# Reviewing a minibinder against L-sorbose 1-phosphate reductase

The binder covered a surface of bacterial L-sorbose 1-phosphate reductase made up of an exposed strand edge, the neighbouring strands, and nearby loops and short helices. It was a 68-residue minibinder that met this surface mainly through its first helix, third strand and second helix. All structures and binding outcomes here were computed, and none was measured in an experiment.

Target sequence: MQTTTALRLYGKRDLRLETFELPAMQDDEILARVVTDSLCLSSWKEANQGEDHKKVPDDVATNPIIIGHEFCGEIIAVGKKWQHKFHAGQRYVIQANLQLPDRPDCPGYSFPWIGGEATHVVIPNEVMEQDWFAFLGRRYLV

Starting binder: MKDKLILRIKYNDGSIVDYTYDADEVSVEQIKKIMADLFLNNPDIKTVKSMVYYPDSKDDEYRAFFDR

Predicted complex (target, then binder):
Amino acid sequence: MQTTTALRLYGKRDLRLETFELPAMQDDEILARVVTDSLCLSSWKEANQGEDHKKVPDDVATNPIIIGHEFCGEIIAVGKKWQHKFHAGQRYVIQANLQLPDRPDCPGYSFPWIGGEATHVVIPNEVMEQDWFAFLGRRYLV
Amino acid sequence: MKDKLILRIKYNDGSIVDYTYDADEVSVEQIKKIMADLFLNNPDIKTVKSMVYYPDSKDDEYRAFFDR
């Protein structure tokens, strides 16, 4: 199991820096580390609004999310589904909102195991299936 | 290049301050706490960014993302 240290949002103005074990990576997910991240004004607005923010789940008090919606890093392990495209050591970029104007779910707002303010993340299948999802080796967005 | 960590603070007025650490002087956990404390307690800060260089990287791509 991979340990991570992450800034978790539990509610309005309730940010906690915690160390915990990430769930086991599923066959359709990727385990990665975070190399570059940013805390910006939109992250502060998110923290102030908590569960009232449209991208933050209503159950955030019991299922906290990791904040930080702009970050890049390096892949540690690749689930079987994605091994035909990606490999360990490959670099990636996550940019929330680029391809999903009508969906509330974004890394850094909506997910418990991925956000820029973490040392390590599990990238869920939903994020992996984004057409606009960028890998630095693929150079889609950078 | 040795493992380094750069903490960059951009203020609302456009000014930028960089702090550089050797990776063995400060942990990533400590930097995340410093970033959170700085951001939450300083209303003049627009962004706080950090980057870790890893040992064999000549990786202009990470640098370009960080400098963006």

Each trial mutated the current lead, initially the starting binder, and was compared with it.

## 1. Y62E

The Y62E variant's affinity was estimated to be lower than the current lead's. Binder Tyr62, in the second helix, had rested against target Val35, Cys72, Gly73, Arg91 and Leu136 and hydrogen-bonded to Arg91. Glutamate kept only a salt bridge to that arginine, which apparently could not replace the ring's broad packing.

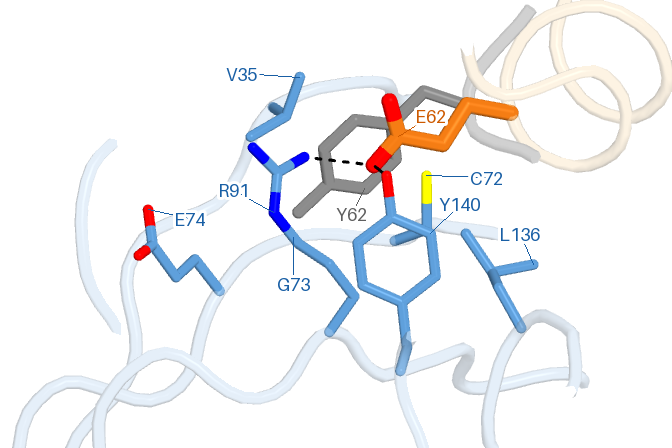
Y62E beside target Val35, Cys72, Gly73, Arg91 and Leu136, with the old side chain gray, the new one orange and target residues blue. These views use one predicted model apiece and draw its polar contacts as dashes; a bond that most other predictions lack is treated as absent in the text.

## 2. E61Y + Y62W

For the E61Y + Y62W variant, predicted affinity declined. In the second helix, binder position 61 traded target Leu136 for Arg91, Val93 and Leu141. Binder Trp62 kept most of the tyrosine's neighbours but lost target Leu136 and the hydrogen bond to Arg91. The bulkier pair may have fitted less well, though neither mutation could be blamed alone.

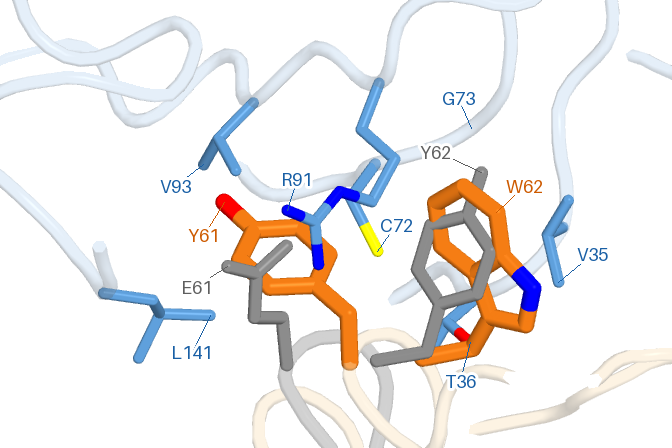
E61Y + Y62W near target Val35, Cys72, Arg91, Val93 and Leu141.

## 3. K49E + E61Y

Swapping in K49E + E61Y was predicted to leave a far weaker binder. Binder Lys49, on the third strand, had lain against target Ser38, and binder Glu61 against target Leu136. The variant could not be placed reliably, so the cause stayed unclear. Reversing a charge near the target's acidic Asp37 was one possibility.

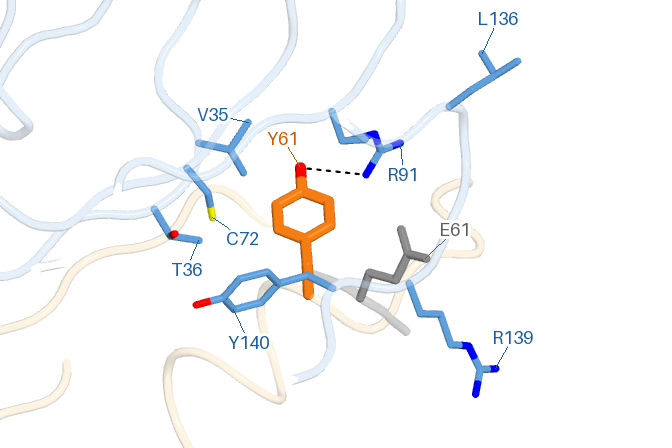
E61Y near target Val35, Arg91, Leu136 and Tyr140.

## 4. F66R

Following F66R, the modelled complex showed severely impaired binding. Binder Phe66, in the second helix, had covered target Thr36, and with arginine no dependable binding arrangement emerged. A flexible, charged side chain was probably a poor substitute for a hydrophobic ring here.

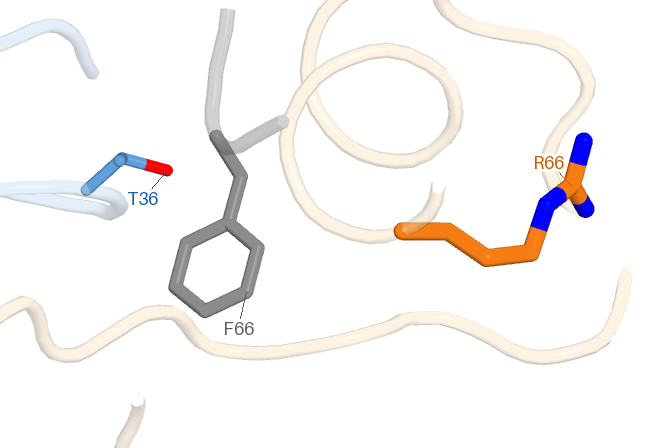
F66R beside target Thr36, with the variant laid onto the earlier design's pose.

## 5. K33F + F39A

The predicted effect of K33F + F39A was much weaker binding. In the first helix, binder Lys33 had only grazed target Leu17, whereas binder Phe39 had packed against target Leu39, Cys40 and Trp44. The variant's position was uncertain. Alanine plausibly left that hydrophobic patch uncovered, but K33F may also have contributed.

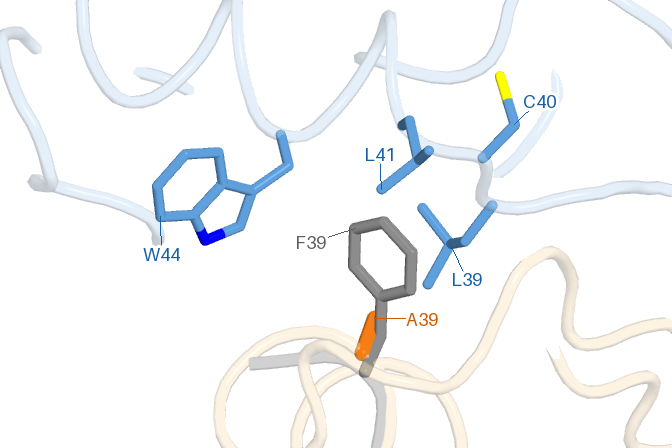
F39A near target Leu39, Cys40, Leu41 and Trp44, with the variant laid onto the earlier design's pose.

## 6. M51F + F66S

Predicted binding, given M51F + F66S, dropped steeply. Binder Met51, on the third strand, had brushed target Val35 and Thr36, and binder Phe66 had packed against the same threonine. No trustworthy placement was found. As in trial 4, the ring at position 66 was gone, although M51F confounded the comparison.

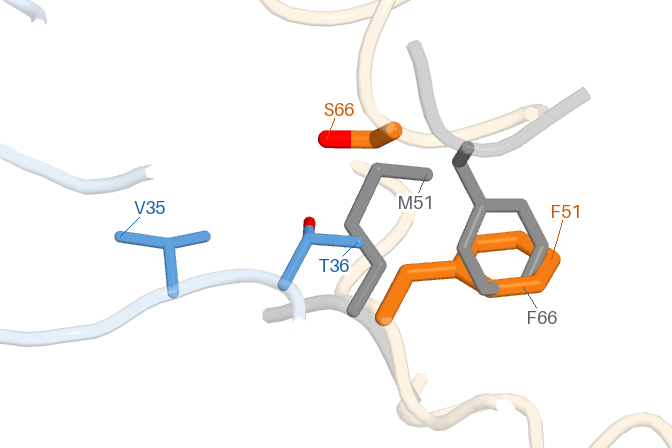
M51F + F66S beside target Val35 and Thr36.

## 7. K32H + Y62D

The K32H + Y62D variant's affinity was estimated to fall below the current lead's. In the first helix, binder Lys32 had formed salt bridges with target Asp37 and Glu117. Histidine instead packed against and hydrogen-bonded to Glu117 and Ala118. Binder Asp62 kept only a salt bridge to target Arg91, much as glutamate had.

The binder also shifted, gaining contacts with target Leu15 and Leu41 but losing the backbone bond between its Val52 and target Val35. Either mutation could have been costly.

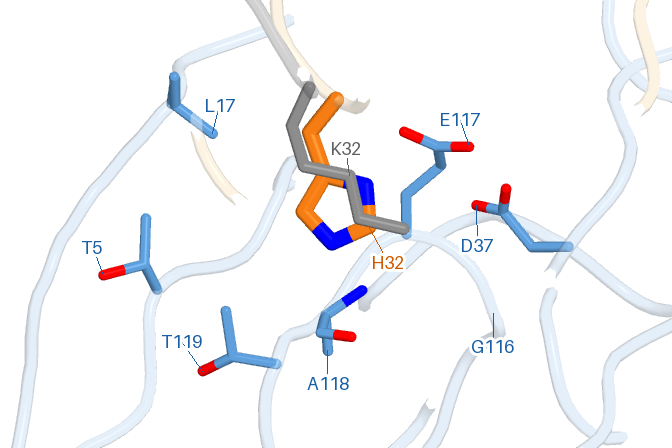
K32H near target Asp37, Gly116, Glu117 and Ala118.

## 8. A36G + S57E

For the A36G + S57E variant, predicted affinity improved, making it the current lead. Binder Ala36, in the first helix, had packed against target Leu7, which glycine scarcely reached. Binder loop position 57 only skimmed target Arg91, before and after. These contacts did not explain the gain. Extra room for the helix or attraction between glutamate and arginine might have helped.

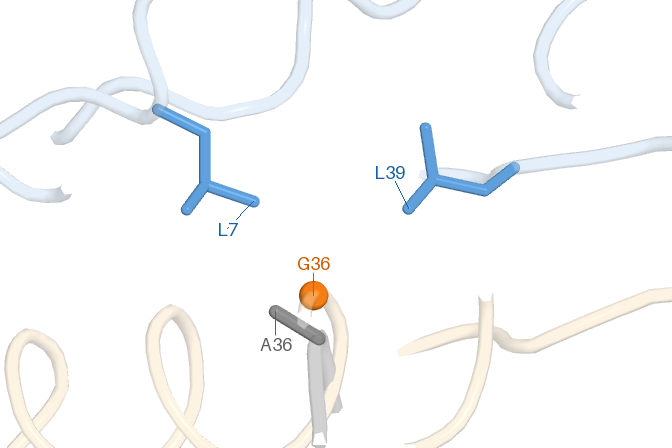
A36G beside target Leu7 and Leu39.

## 9. K32T + Y62F

Swapping in K32T + Y62F was expected to leave a weaker binder. Binder Thr32 packed against target Leu7, Leu17 and Glu117, but gave up the lysine's salt bridges and its hydrogen bond to the target's Gly116 backbone. Binder Phe62 preserved the ring's packing but lacked the hydroxyl that, in the current lead, bonded to the target's Gly73 backbone. Polar interactions probably mattered at one or both sites.

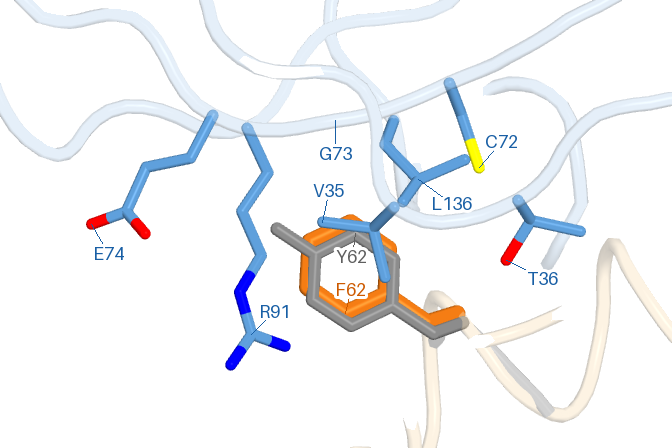
Y62F beside target Val35, Cys72, Gly73, Arg91 and Leu136.

## 10. K46F + V52I

Following K46F + V52I, the modelled complex showed improved binding, and the variant became the current lead. Both positions lay on the binder's third strand. Position 46 stayed at the fringe of target Leu39, Cys40 and Leu41. Binder Ile52 kept the backbone hydrogen bond to target Val35 and added packing against it. Isoleucine, strand-friendly like valine but a carbon larger, offered a plausible explanation, though it was not tested alone.

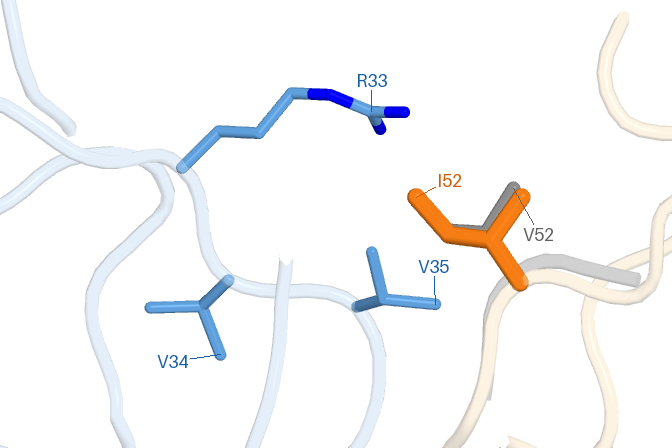
V52I beside target Arg33, Val34 and Val35.

## 11. T47K + D60S

The predicted effect of T47K + D60S was far weaker binding. Binder Thr47, on the third strand, had packed against target Cys40, while lysine found no stable partner. Binder loop position 60 had none in either form. The binder moved, gaining contacts with target Trp44 but losing the backbone bond between its Val48 and target Leu39. Threonine may have helped seat the strand, although D60S could have altered the loop.

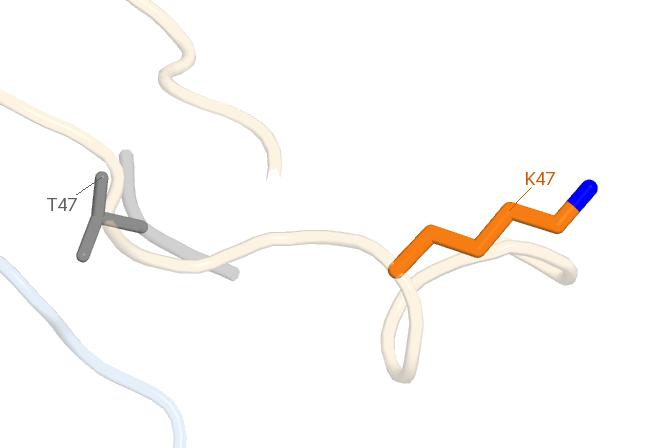
T47K, with the old binder laid onto the new pose and no target residue close enough to draw.

## 12. K2S

Predicted binding, given K2S, dropped. Neither lysine nor serine at this position near the binder's amino terminus touched the target consistently, so the contacts offered no explanation.

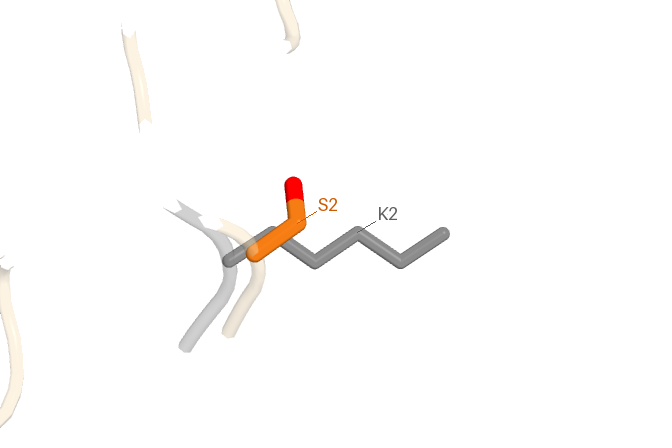
K2S, with no target residue close enough to draw.

## 13. F39I

The F39I variant's affinity was estimated to be higher than the current lead's, and it took over that role. Binder Ile39 still packed against target Leu39, Cys40 and Trp44, though no longer Ser43. Binder Met35 gained contact with target Ser38, and binder Val48 with target Leu39. Binder Lys32 reached target Thr119 but lost its salt bridge to Glu117. A more compact hydrophobic side chain may have let the binder settle closer while still covering the patch.

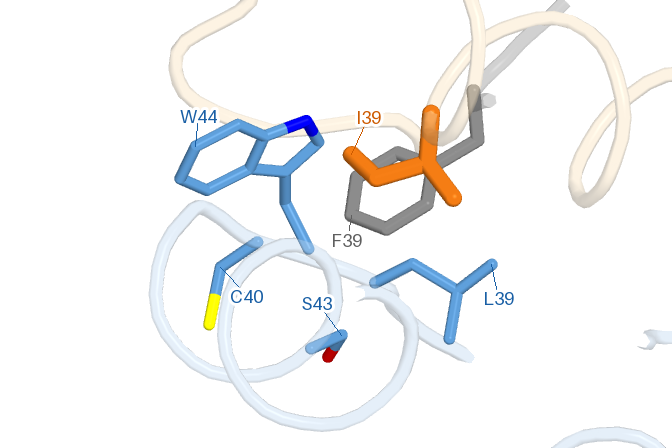
F39I beside target Leu39, Cys40, Ser43 and Trp44.

## 14. R68Q

For the R68Q variant, predicted affinity held steady, and the current lead was kept. The binder's terminal Arg68 had leaned on target Tyr140, whereas glutamine made no lasting contact. That peripheral interaction seemed to contribute little.

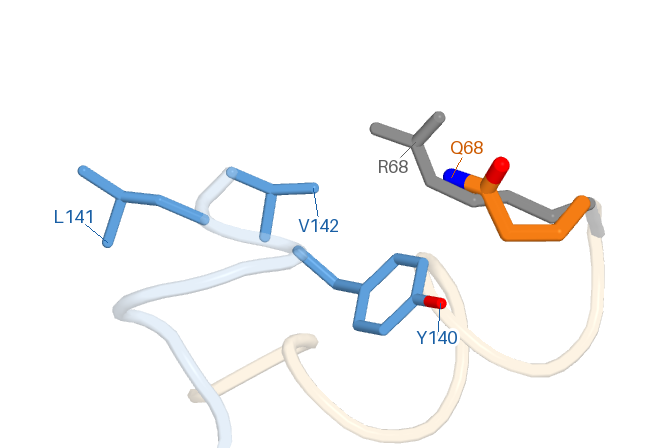
R68Q near target Tyr140, Leu141 and Val142.

## 15. F66S

Swapping in F66S was predicted to leave a much weaker binder. Serine lost the contact binder Phe66 had made with target Thr36. Farther away, binder Glu29 and Lys32 exchanged target Thr119 for Leu17. This mutation alone could therefore account for a loss like that in trial 6. With F66R, it suggested that the ring mattered more than its modest contact implied, perhaps by also bracing the binder's second helix.

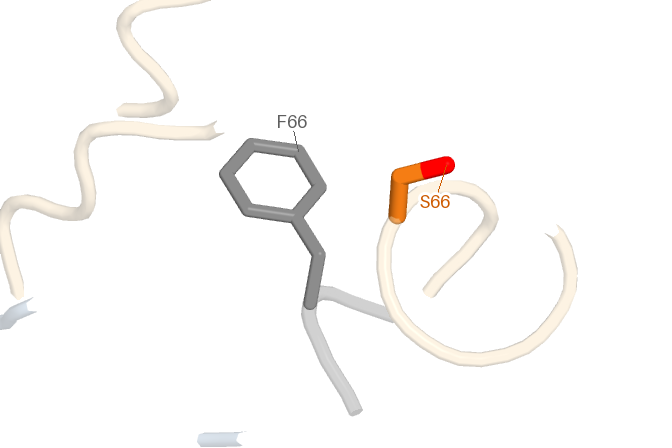
F66S, with the old binder laid onto the new pose and no target residue close enough to draw.

## 16. M35N + G36T

Following M35N + G36T, the modelled complex showed greatly impaired binding. Binder Met35, in the first helix, had stretched across target Asp37, Ser38, Leu39 and Glu117. Asparagine offered just a hydrogen bond to Glu117. Binder Thr36 pressed against target Leu7 and Leu15, which glycine had only skimmed, and binder Lys32 lost target Ala118 and Thr119 while regaining its Glu117 salt bridge. Lost methionine packing, crowding by threonine, or both could have been responsible.

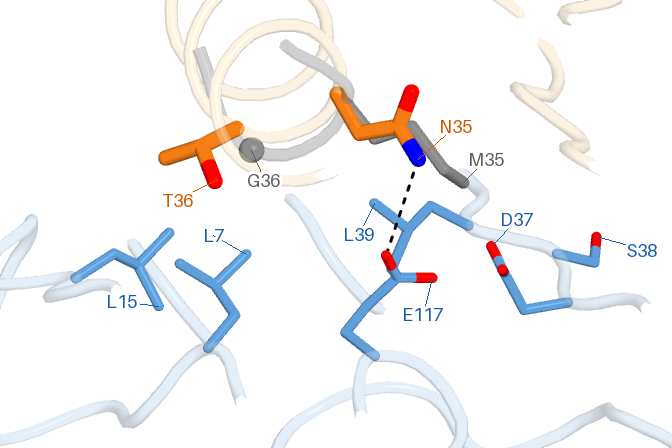
M35N + G36T near target Leu7, Leu15, Asp37, Ser38, Leu39 and Glu117.

## 17. E61D

The predicted effect of E61D was that binding became neither stronger nor weaker, so the current lead stayed. Binder Glu61 had formed a salt bridge with target Arg91 and touched Leu136 and Gly137. The shorter aspartate lost Gly137 but kept the others. Binder Met35 also lost target Ser38, at no apparent cost.

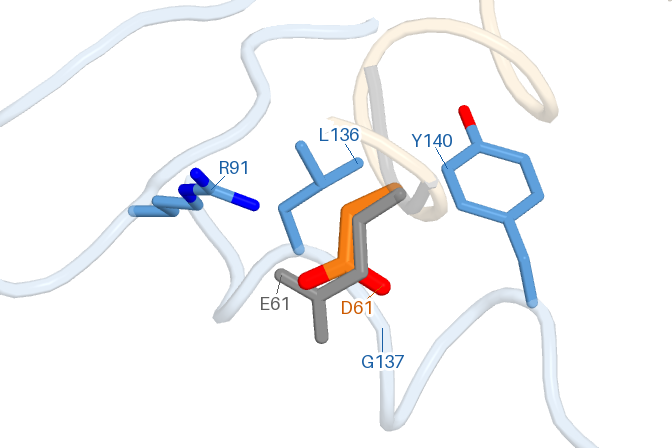
E61D near target Arg91, Leu136, Gly137 and Tyr140.

## 18. E61I

Predicted binding, given E61I, stayed level, and the mutation was not carried forward. Binder Ile61 packed against target Arg91, giving up the salt bridge and the contacts with Leu136 and Gly137. Charge here appeared dispensable, perhaps because other acidic binder residues already engaged that arginine.

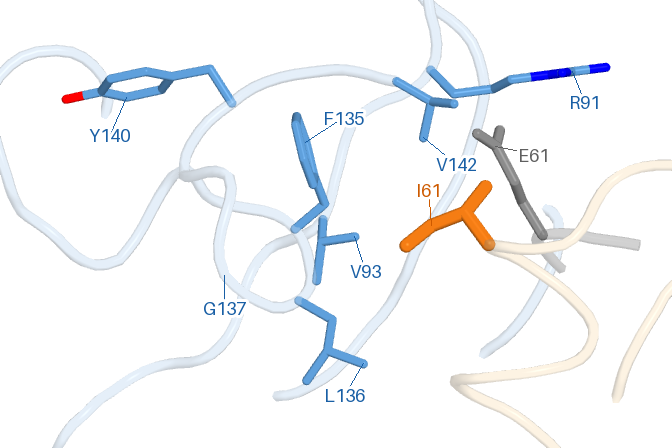
E61I near target Arg91, Val93, Leu136 and Gly137.

## The final design and what the target wanted

The best design came from trial 13 and carried A36G + F39I + K46F + V52I + S57E. It was predicted to bind far more strongly than the starting binder, with a confidently modelled interface.

Final binder: MKDKLILRIKYNDGSIVDYTYDADEVSVEQIKKIMGDLILNNPDIFTVKSMIYYPDEKDDEYRAFFDR

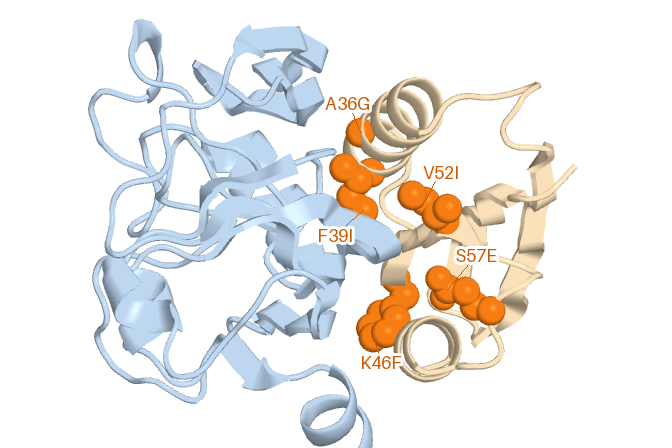
The whole final complex, with the target pale blue, the binder pale orange and side chains that differ from the start as orange spheres.

The predictions favored a strand paired along the target's exposed edge, with binder Val48, Ser50 and Ile52 making backbone hydrogen bonds to target Leu39, Asp37 and Val35. Binder Thr47 and Lys49 were safest left alone, though each was changed only alongside another mutation.

In the second helix, they favored aromatic rings: binder Phe66 over target Thr36, and binder Tyr62 against target Val35, Cys72, Gly73 and Leu136. Binder Phe65 also packed broadly but was never varied. Binder positions 61 and 68 tolerated the single substitutions tried, although both variants containing Tyr61 fared worse.

In the first helix, they favored isoleucine over phenylalanine at binder position 39, against target Leu39, Cys40 and Trp44. Evidence from paired mutations also supported a positive Lys32 near target Asp37, a long, nonpolar Met35 and a small residue at binder position 36.

Above all, the predictions argued against trading hydrophobic packing for an isolated salt bridge or hydrogen bond, removing the ring at binder position 66, or disturbing the strand pairing.